A minibinder for an ATP-binding protein from Actinomycetes

The binder covers a surface of helices and connecting loops on its target, an ATP-binding protein from Actinomycetes. Aromatic and aliphatic side chains lie there among acidic and basic ones. The starting binder, 86 residues long, lays its fourth helix across this surface, with its first and third helices contributing alongside. All structures and binding outcomes here are predictions, with no affinity measurements behind them.

Target sequence: MIARAETERTVVMMCGVAGSGKTTHARAREEQGYVRLSIDEAIWARYGRDGAEFDPQVYEQYQADAEEELRQELMRLMRAGRRVVLDYSFWQRATRERYKSLIESYGYRWELVYLKADPETLRRRLAVRNELGGPNGVTVSESVLEKYLAGFEEPHGEGEHTIVQGAR

Starting binder: SELEEDQDLMGKLGLQFLEMQLQGKPAEEIKNYFLEAAEKYKGRPQVYKFAKFLANLAEKAGKSTSFRVLFDMVMFYMDKLEEEAQ

Folding the sequences together gives this model.
């Protein structure tokens, strides 16, 4: 009997913003035998598939509930010796540290993969037009991106493996 | 191609929605804008669905809904529609 799960006890933590390619990387790991846990897929399965009303007022609660359920599943998978990829966003350093501690408490190693999307990639997805902004030259589309990215705590010195997604 | 054109249109609609939210436009104004967009794009099923989604999002968003949540939902649904079209 091969005890291969014990020799490759690893949780991959995907870190990045929407549009950074996290899910593509996570699915590649899934094809290599990792169990993929995805907060977005859990939410979609409950609320997106039925043409049901998307309710943004409770969306953060949906995210929190899904994350807690998947955290319990992660612990179960680690007890079972499975390799796991967390297709999450991991925006906050505190959250990344909590998961590292949890993973290590099971005798597992973690891998923090930071997919760094350049602003041009995000602009292309939104078909951003450069419009004349205020006196400082900031366009409206740049204000949207700045507001979105303001809450992202970019990993630095956290043991991350940074992958820079090419501009397209 | 029609696929690339639909993606461009959805990106523009998504940005317009986020800009209107950031500017603090009244929810009814945003909803009506995207209901109008849905009517305009009835002949493009993916764009139509996306415009209707944005109108619904505007209707249901409250003052406590964070901009990050709205951005994430816009990007997430756009991705799902693009996956359907492939």
């Amino acid at each position: 009997m091969i005890a291969r799960a014990e020799t490759e006890r690893t949780v991959v933590m995907m870190c990045g913003v929407a549009g950074s390619g996290k899910t593509t990387h996570a699915r590649a790991r899934e094809e290599q035998g990792y169990v993929r846990l995805s907060i977005d897929e859990a939410i979609w399965a409950r609320y997106g598939r039925d043409g049901a009303e998307f309710d943004p007022q409770v969306y953060e609660q949906y995210q929190a509930d899904a994350e807690e359920e998947l955290r319990q599943e992660l612990m179960r998978l680690m007890r079972a010796g499975r390799r796991v990829v967390l297709d999450y966003s991991f925006w906050q350093r505190a959250t990344r540290e909590r998961y590292k501690s949890l993973i290590e408490s099971y005798g597992y190693r973690w891998e923090l993969v930071y997919l760094k999307a350049d602003p041009e990639t995000l602009r292309r997805r939104l078909a951003v037009r450069n419009e004349l902004g205020g006196p400082n030259g900031v366009t409206v589309s740049e204000s949207v991106l700045e507001k979105y990215l303001a809450g992202f705590e970019e990993p630095h010195g956290e043991g991350e493996h940074t992958i820079v997604q090419g501009a397209r | 191609s029609e696929l690339e054109e639909d993606q461009d249109l959805m990106g523009k609609l998504g940005l317009q929605f986020l800009e209107m939210q950031l500017q603090g436009k009244p929810a009814e104004e945003i909803k009506n804008y995207f209901l109008e967009a849905a009517e305009k794009y009835k002949g493009r099923p993916q764009v139509y669905k996306f415009a209707k989604f944005l109108a619904n999002l505007a209707e249901k968003a409250g003052k406590s809904t964070s901009f990050r949540v709205l951005f994430d939902m816009v990007m997430f649904y756009m991705d799902k529609l693009e996956e359907e079209a492939q």

Every substitution is in the binder, and target residues are identified as such. Each design is compared with the template, the best design so far, which is initially the starting binder.

Design 1 makes G62L and E82G. Loop residue G62 only grazes target Q57, while E82 on helix 4 forms a salt bridge with target R125. The calculation disfavors the pair. Neither new residue holds a steady contact, and binder F71 loses target L145. Removing the charge pair may be costly, as may putting a flexible glycine in a helix or taking one from a loop.

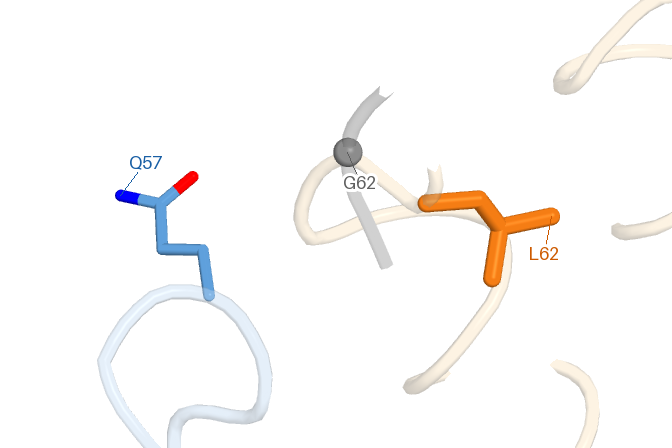
G62L is shown near target Q57, with the old side chain gray, the new one orange and target residues blue. The close-ups each come from a single predicted structure, whose polar contacts are dashed; only those that persist from model to model count as bonds in the text.

Design 2 combines E19T on helix 1 with E82D. E19 rests against target V140, and E82 pairs with target R125. These substitutions are predicted to be tolerated, with no clear gain, so the template stays. T19 still meets the valine and D82 keeps the salt bridge, suggesting that a shorter acid can serve this arginine.

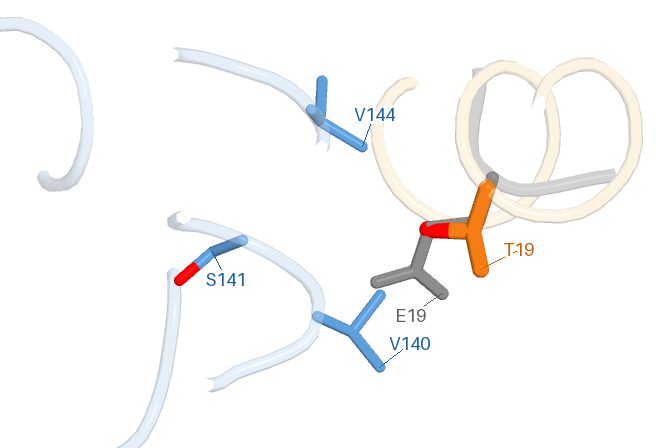
E19T is shown with target V140, S141 and V144.

Design 3 changes neighbors on helix 4, F76L and Y77M. F76 lies against target D40, W44 and F54, and Y77 against W44. The calculation favors this design, which becomes the template. L76 retains target D40 and F54, while M77 reaches both W44 and F54. Elsewhere, binder L15 gains target L126, and binder D72 gains a hydrogen bond to target Q63. Flexible aliphatic side chains may fit this aromatic patch more easily than rigid rings, though neither substitution is tested alone.

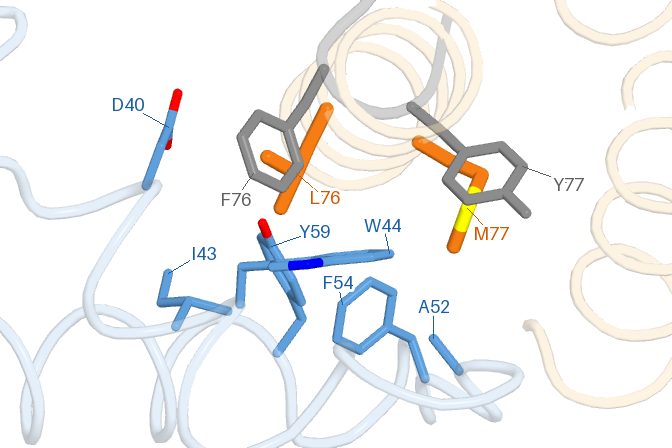
F76L and Y77M are shown with target D40, W44, F54 and Y59.

Design 4 carries G11L, E19S and E84D. On helix 1, G11 brushes target R125 and L126 and E19 contacts target V140; E84 has no steady partner. The combination is predicted to be severely damaging. The substituted positions change their contacts little, but on helix 4, F71 loses target L126, and M75 and D79 both lose target R125. Disturbed packing around the arginine could be responsible, although the contacts do not identify which substitution causes it.

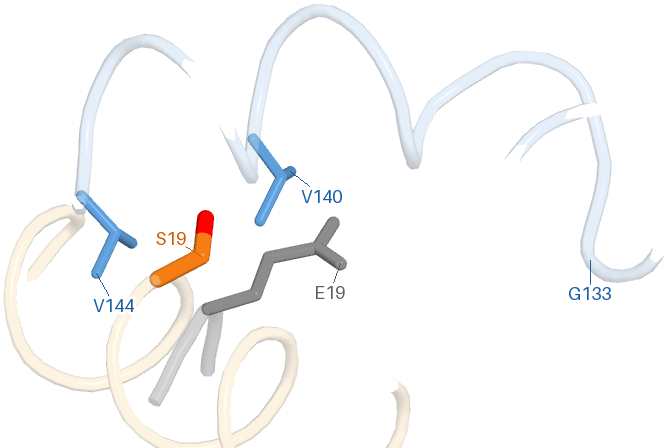
E19S is shown with target G133, V140 and V144.

Design 5 replaces acids on helix 4 through D72T and D79S. D72 hydrogen-bonds to target Q63 and Y148, and D79 forms a salt bridge with target R125. The result is disfavored. T72 merely skims target Y59 and Y148, S79 offers the arginine only a neutral hydrogen bond, and binder K80 loses its salt bridge to target E41. Small hydroxyl side chains seem to be poor stand-ins for these carboxylates.

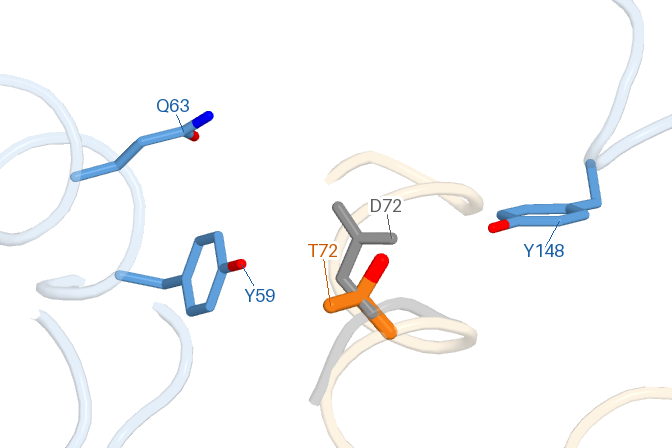
D72T is shown with target Y59, Q63 and Y148.

Design 6 introduces K60W, F67W and E84K. K60, ending helix 3, sits against target P56 and hydrogen-bonds through backbone to Q57. F67 on helix 4 covers target V144 and K147, and E84 makes no lasting contact. The calculation strongly disfavors the set. The tryptophans keep the old packing partners without adding any, K84 finds none, and the Q57 bond and binder K80's salt bridge disappear. The large rings may hinder the seating of the binder.

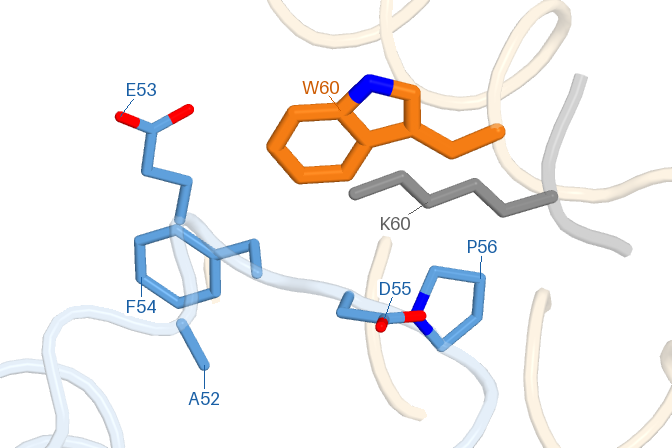
K60W is shown beside the target segment from A52 to P56.

Design 7 pairs G62S with M73E. G62 lies at the fringe near target Q57, while M73 on helix 4 nestles among target F54, P56 and Y59. Predicted binding is much worse. S62 remains marginal, E73 keeps the aromatics but loses the proline, and binder K60 loses target P56 and Q57. Burying a carboxylate in a nonpolar site is a likely penalty, although losing the loop glycine could also contribute.

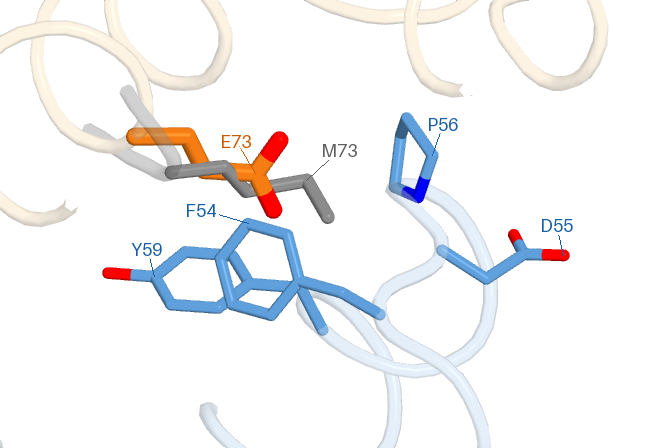
M73E is shown with target F54, D55, P56 and Y59.

Design 8 places tyrosines on helix 1, G11Y and L18Y. G11 has only glancing contact with target R125 and L126, and L18 leans on target V144. The pair is predicted to be tolerated, ranking about level with the template, and is not retained. Y11 lies along the target loop from L126 to R129 and hydrogen-bonds to its backbone, while Y18 keeps V144. However, binder L15 loses target V144, and binder M75 loses target A18 and R125. The new contacts may simply offset the lost ones.

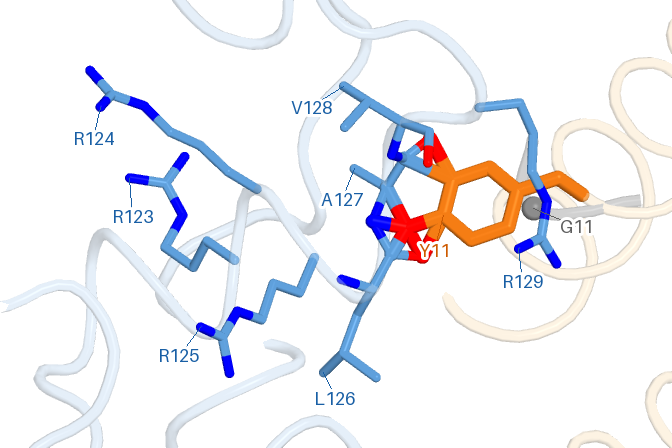
G11Y is shown beside the target segment from R123 to R129.

Design 9 makes D8W, A61L and D79Y. D8 on helix 1 has no steady partner, loop residue A61 grazes target P56, and D79 pairs with target R125. The changes are predicted to be damaging. W8 reaches target R129 and L132 and L61 settles against P56, but Y79 holds no stable contact. Extra packing at the edges apparently fails to repay the lost salt bridge.

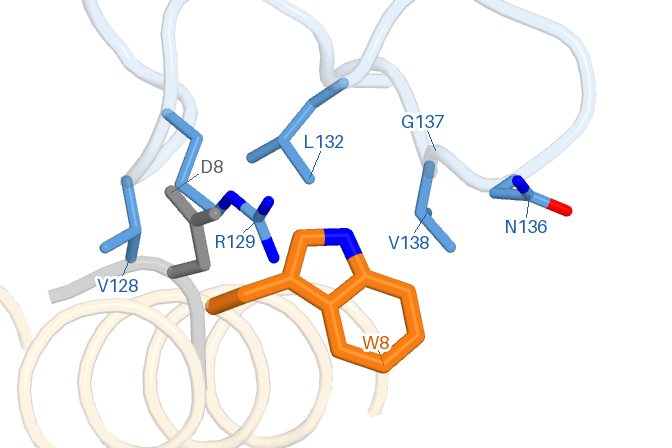
D8W is shown with target V128, R129 and L132.

Design 10 alters helix 4 with M73I, L76H and D79Q. M73 contacts target F54, P56 and Y59, L76 contacts target D40 and F54, and D79 engages target R125. The calculation disfavors this combination. I73 adds target W44, and H76 meets W44 and hydrogen-bonds to D40 while losing F54. Q79 scarcely reaches the arginine. The missing charge at 79 is again a plausible cause, though a polar histidine may also suit the aromatic patch poorly.

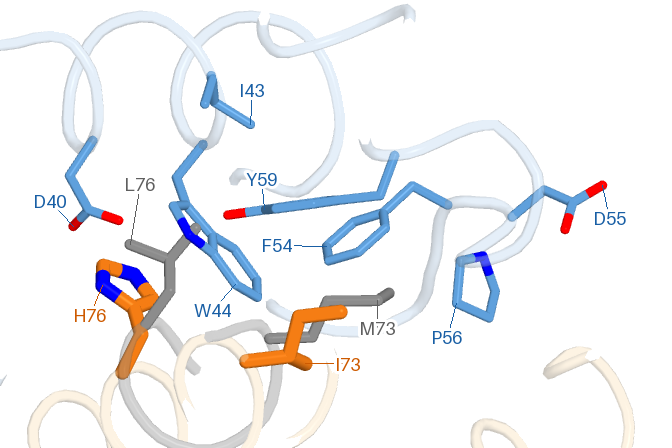
M73I and L76H are shown with target D40, W44, F54, P56 and Y59.

Design 11 contains L15F, L18N and A61F. L15 on helix 1 fits against target L126, S141 and V144, L18 also meets V144, and A61 skims target P56. Together they are predicted to be damaging. F15 loses target S141, N18 stays beside V144, and F61 gains nothing. Binder F71 and M75 lose target L126 and R125, respectively. The ring at 15 may crowd neighboring packing, and asparagine offers a valine little nonpolar surface.

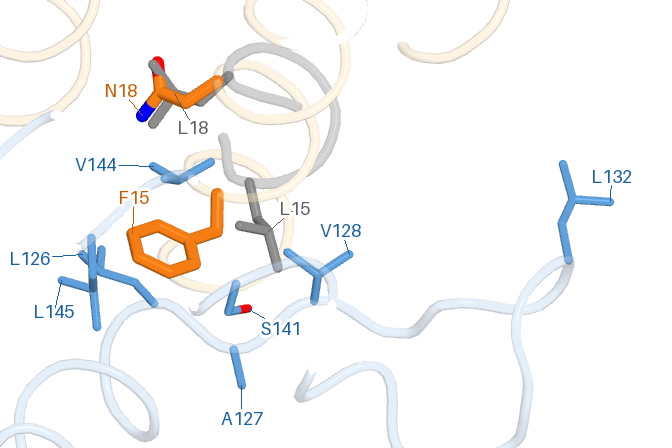
L15F and L18N are shown with target L126, S141, V144 and L145.

Design 12 makes K12S, Y33K and F67I. K12 on helix 1 brushes target L126, V128 and N130, Y33 on helix 2 has no steady target contact, and F67 covers target V144 and K147. This set is predicted to be advantageous and becomes the template. S12 remains peripheral, K33 finds no partner, and I67 keeps only K147. Binder M73 gains target D55, while the hydrogen bonds to target Q57 and Q63 vanish. These contacts do not explain the gain, and no single substitution can be credited.

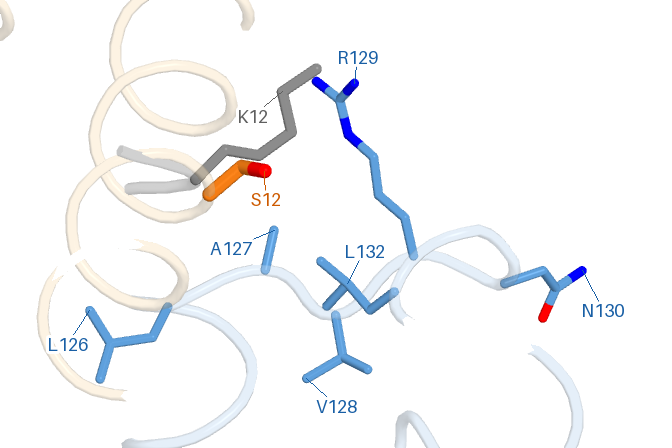
K12S is shown beside the target loop, including L126, A127, V128, R129 and N130.

Design 13 combines D8E, Q16V and F53L. On helix 1, D8 and Q16 lightly touch target A127 and L132, respectively; F53 on helix 3 rests on target F54. The calculation disfavors the design. E8 has no stable partner and V16 packs against L132, but L53 leaves F54 and only grazes target W44, G48 and G51. Losing the contact between the phenylalanines may outweigh the new hydrogen bonds made by binder N56 and K60.

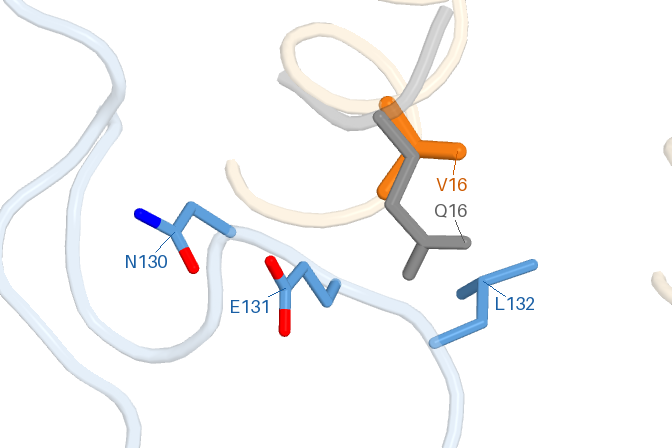
Q16V is shown with target N130, E131 and L132.

Design 14 introduces K60R and R68L. K60 lies against target D55 and P56, and R68 on helix 4 against target W91 and Y148. The predicted damage is large. R60 gains salt bridges to target E53 and D55, yet L68 loses W91, and binder D72 loses its hydrogen bond to target Y148. Arginine's reach and flat, charged end suit aromatic neighbors, so its removal is the likelier cause.

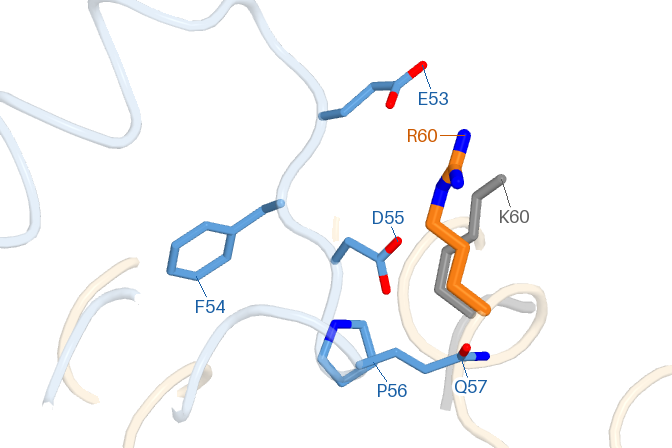
K60R is shown beside the target segment from E53 to Q57.

Design 15 changes helix 1 through S12E and L15N. S12 skims target A127 and R129, while L15 contacts target L126, V128 and S141. The pair is disfavored. E12 now meets V128, and N15 keeps L126 but exchanges its other partners for target V140. Although binder E83 gains a salt bridge to target R27, a polar amide is probably a poor replacement for leucine among these aliphatic residues.

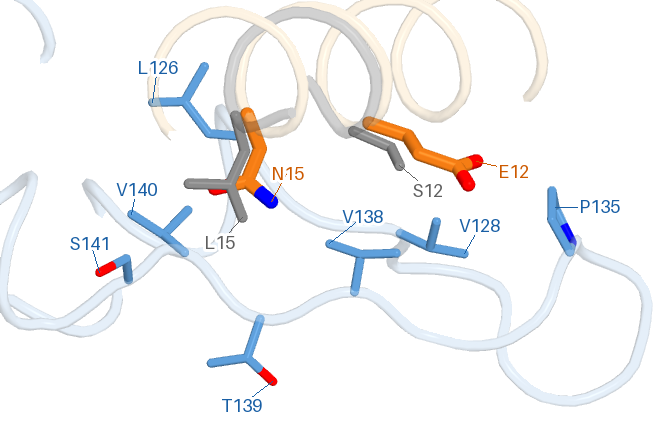
L15N and S12E are shown with target L126, V128, V140 and S141.

Design 16 carries E2K, R68N and L76F. E2 has no steady partner, R68 contacts target W91 and Y148, and L76 in this template contacts target D40, W44 and F54. The set is predicted to be damaging. K2 stays unengaged and F76 keeps the leucine's partners, while N68 loses W91 and only brushes target K147 and Y148. This points toward position 68, though the restored ring at 76 may share the cost.

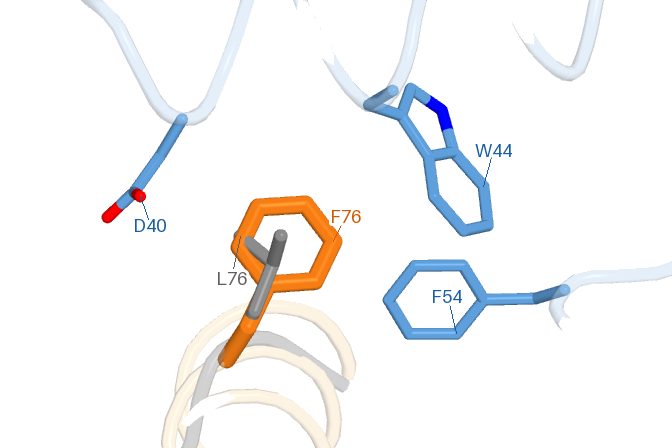
L76F is shown with target D40, W44 and F54.

Design 17 makes T65I, R68Q and M77Y. Loop residue T65 grazes target P56, R68 lies on target W91 and Y148, and M77 on target W44 and F54. The calculation disfavors these substitutions. I65 packs against target P56 and Q57, and Y77 keeps the methionine's partners, though binder L76 loses W44. Q68 retains Y148 and hydrogen-bonds to the backbone of target K147 but misses W91, again suggesting that the arginine is hard to replace.

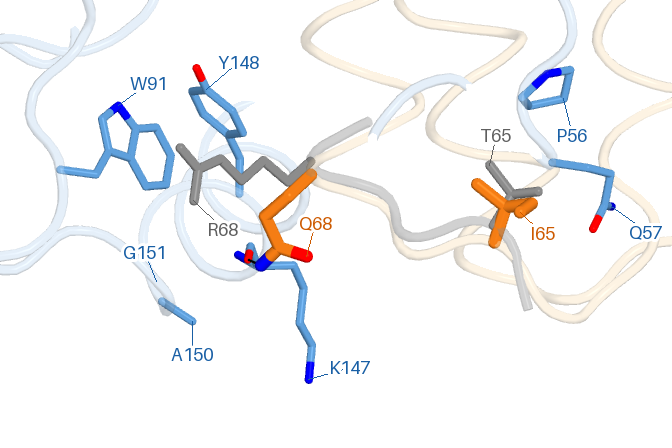
R68Q and T65I are shown with target P56, Q57, W91, K147 and Y148.

The best design overall is design 12, which carries K12S, Y33K, F67I, F76L and Y77M. It is predicted to bind far better than the starting binder, and its interface is modelled with confidence.

Final binder: SELEEDQDLMGSLGLQFLEMQLQGKPAEEIKNKFLEAAEKYKGRPQVYKFAKFLANLAEKAGKSTSIRVLFDMVMLMMDKLEEEAQ

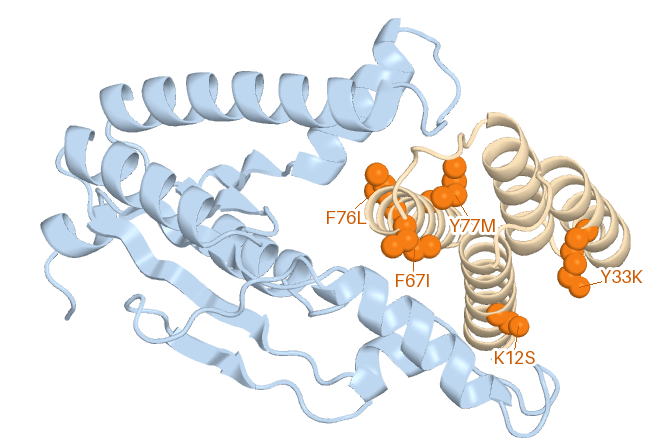
The final complex is shown with the target pale blue, the binder pale orange and the side chains that differ from the start as orange spheres.

The predictions favor an interface carried by helix 4, with the caveat that every design changes several positions at once. Around target W44, F54, P56 and Y59, they favor flexible nonpolar side chains at binder M73, L76 and M77, supported by the ring of F53. Around target L126, V144 and L145, the favored design keeps binder L15, L18 and F71, with L22 and I67 beside target K147. Among the polar positions, the calculation favors arginine at 68 against target W91 and Y148, aspartate at 72 to accept a hydrogen bond from Y148, and acids at 79 and 82 facing target R125. Binder K80 pairs with target E41.

The predictions argue against a charge at 73, neutral residues at 79 or 82, shorter residues at 68, an aromatic or polar residue at 15, tryptophans at 60 and 67 together, and replacing G62. They give little reward for added contacts at the rim when these come at the expense of the established packing and salt bridges.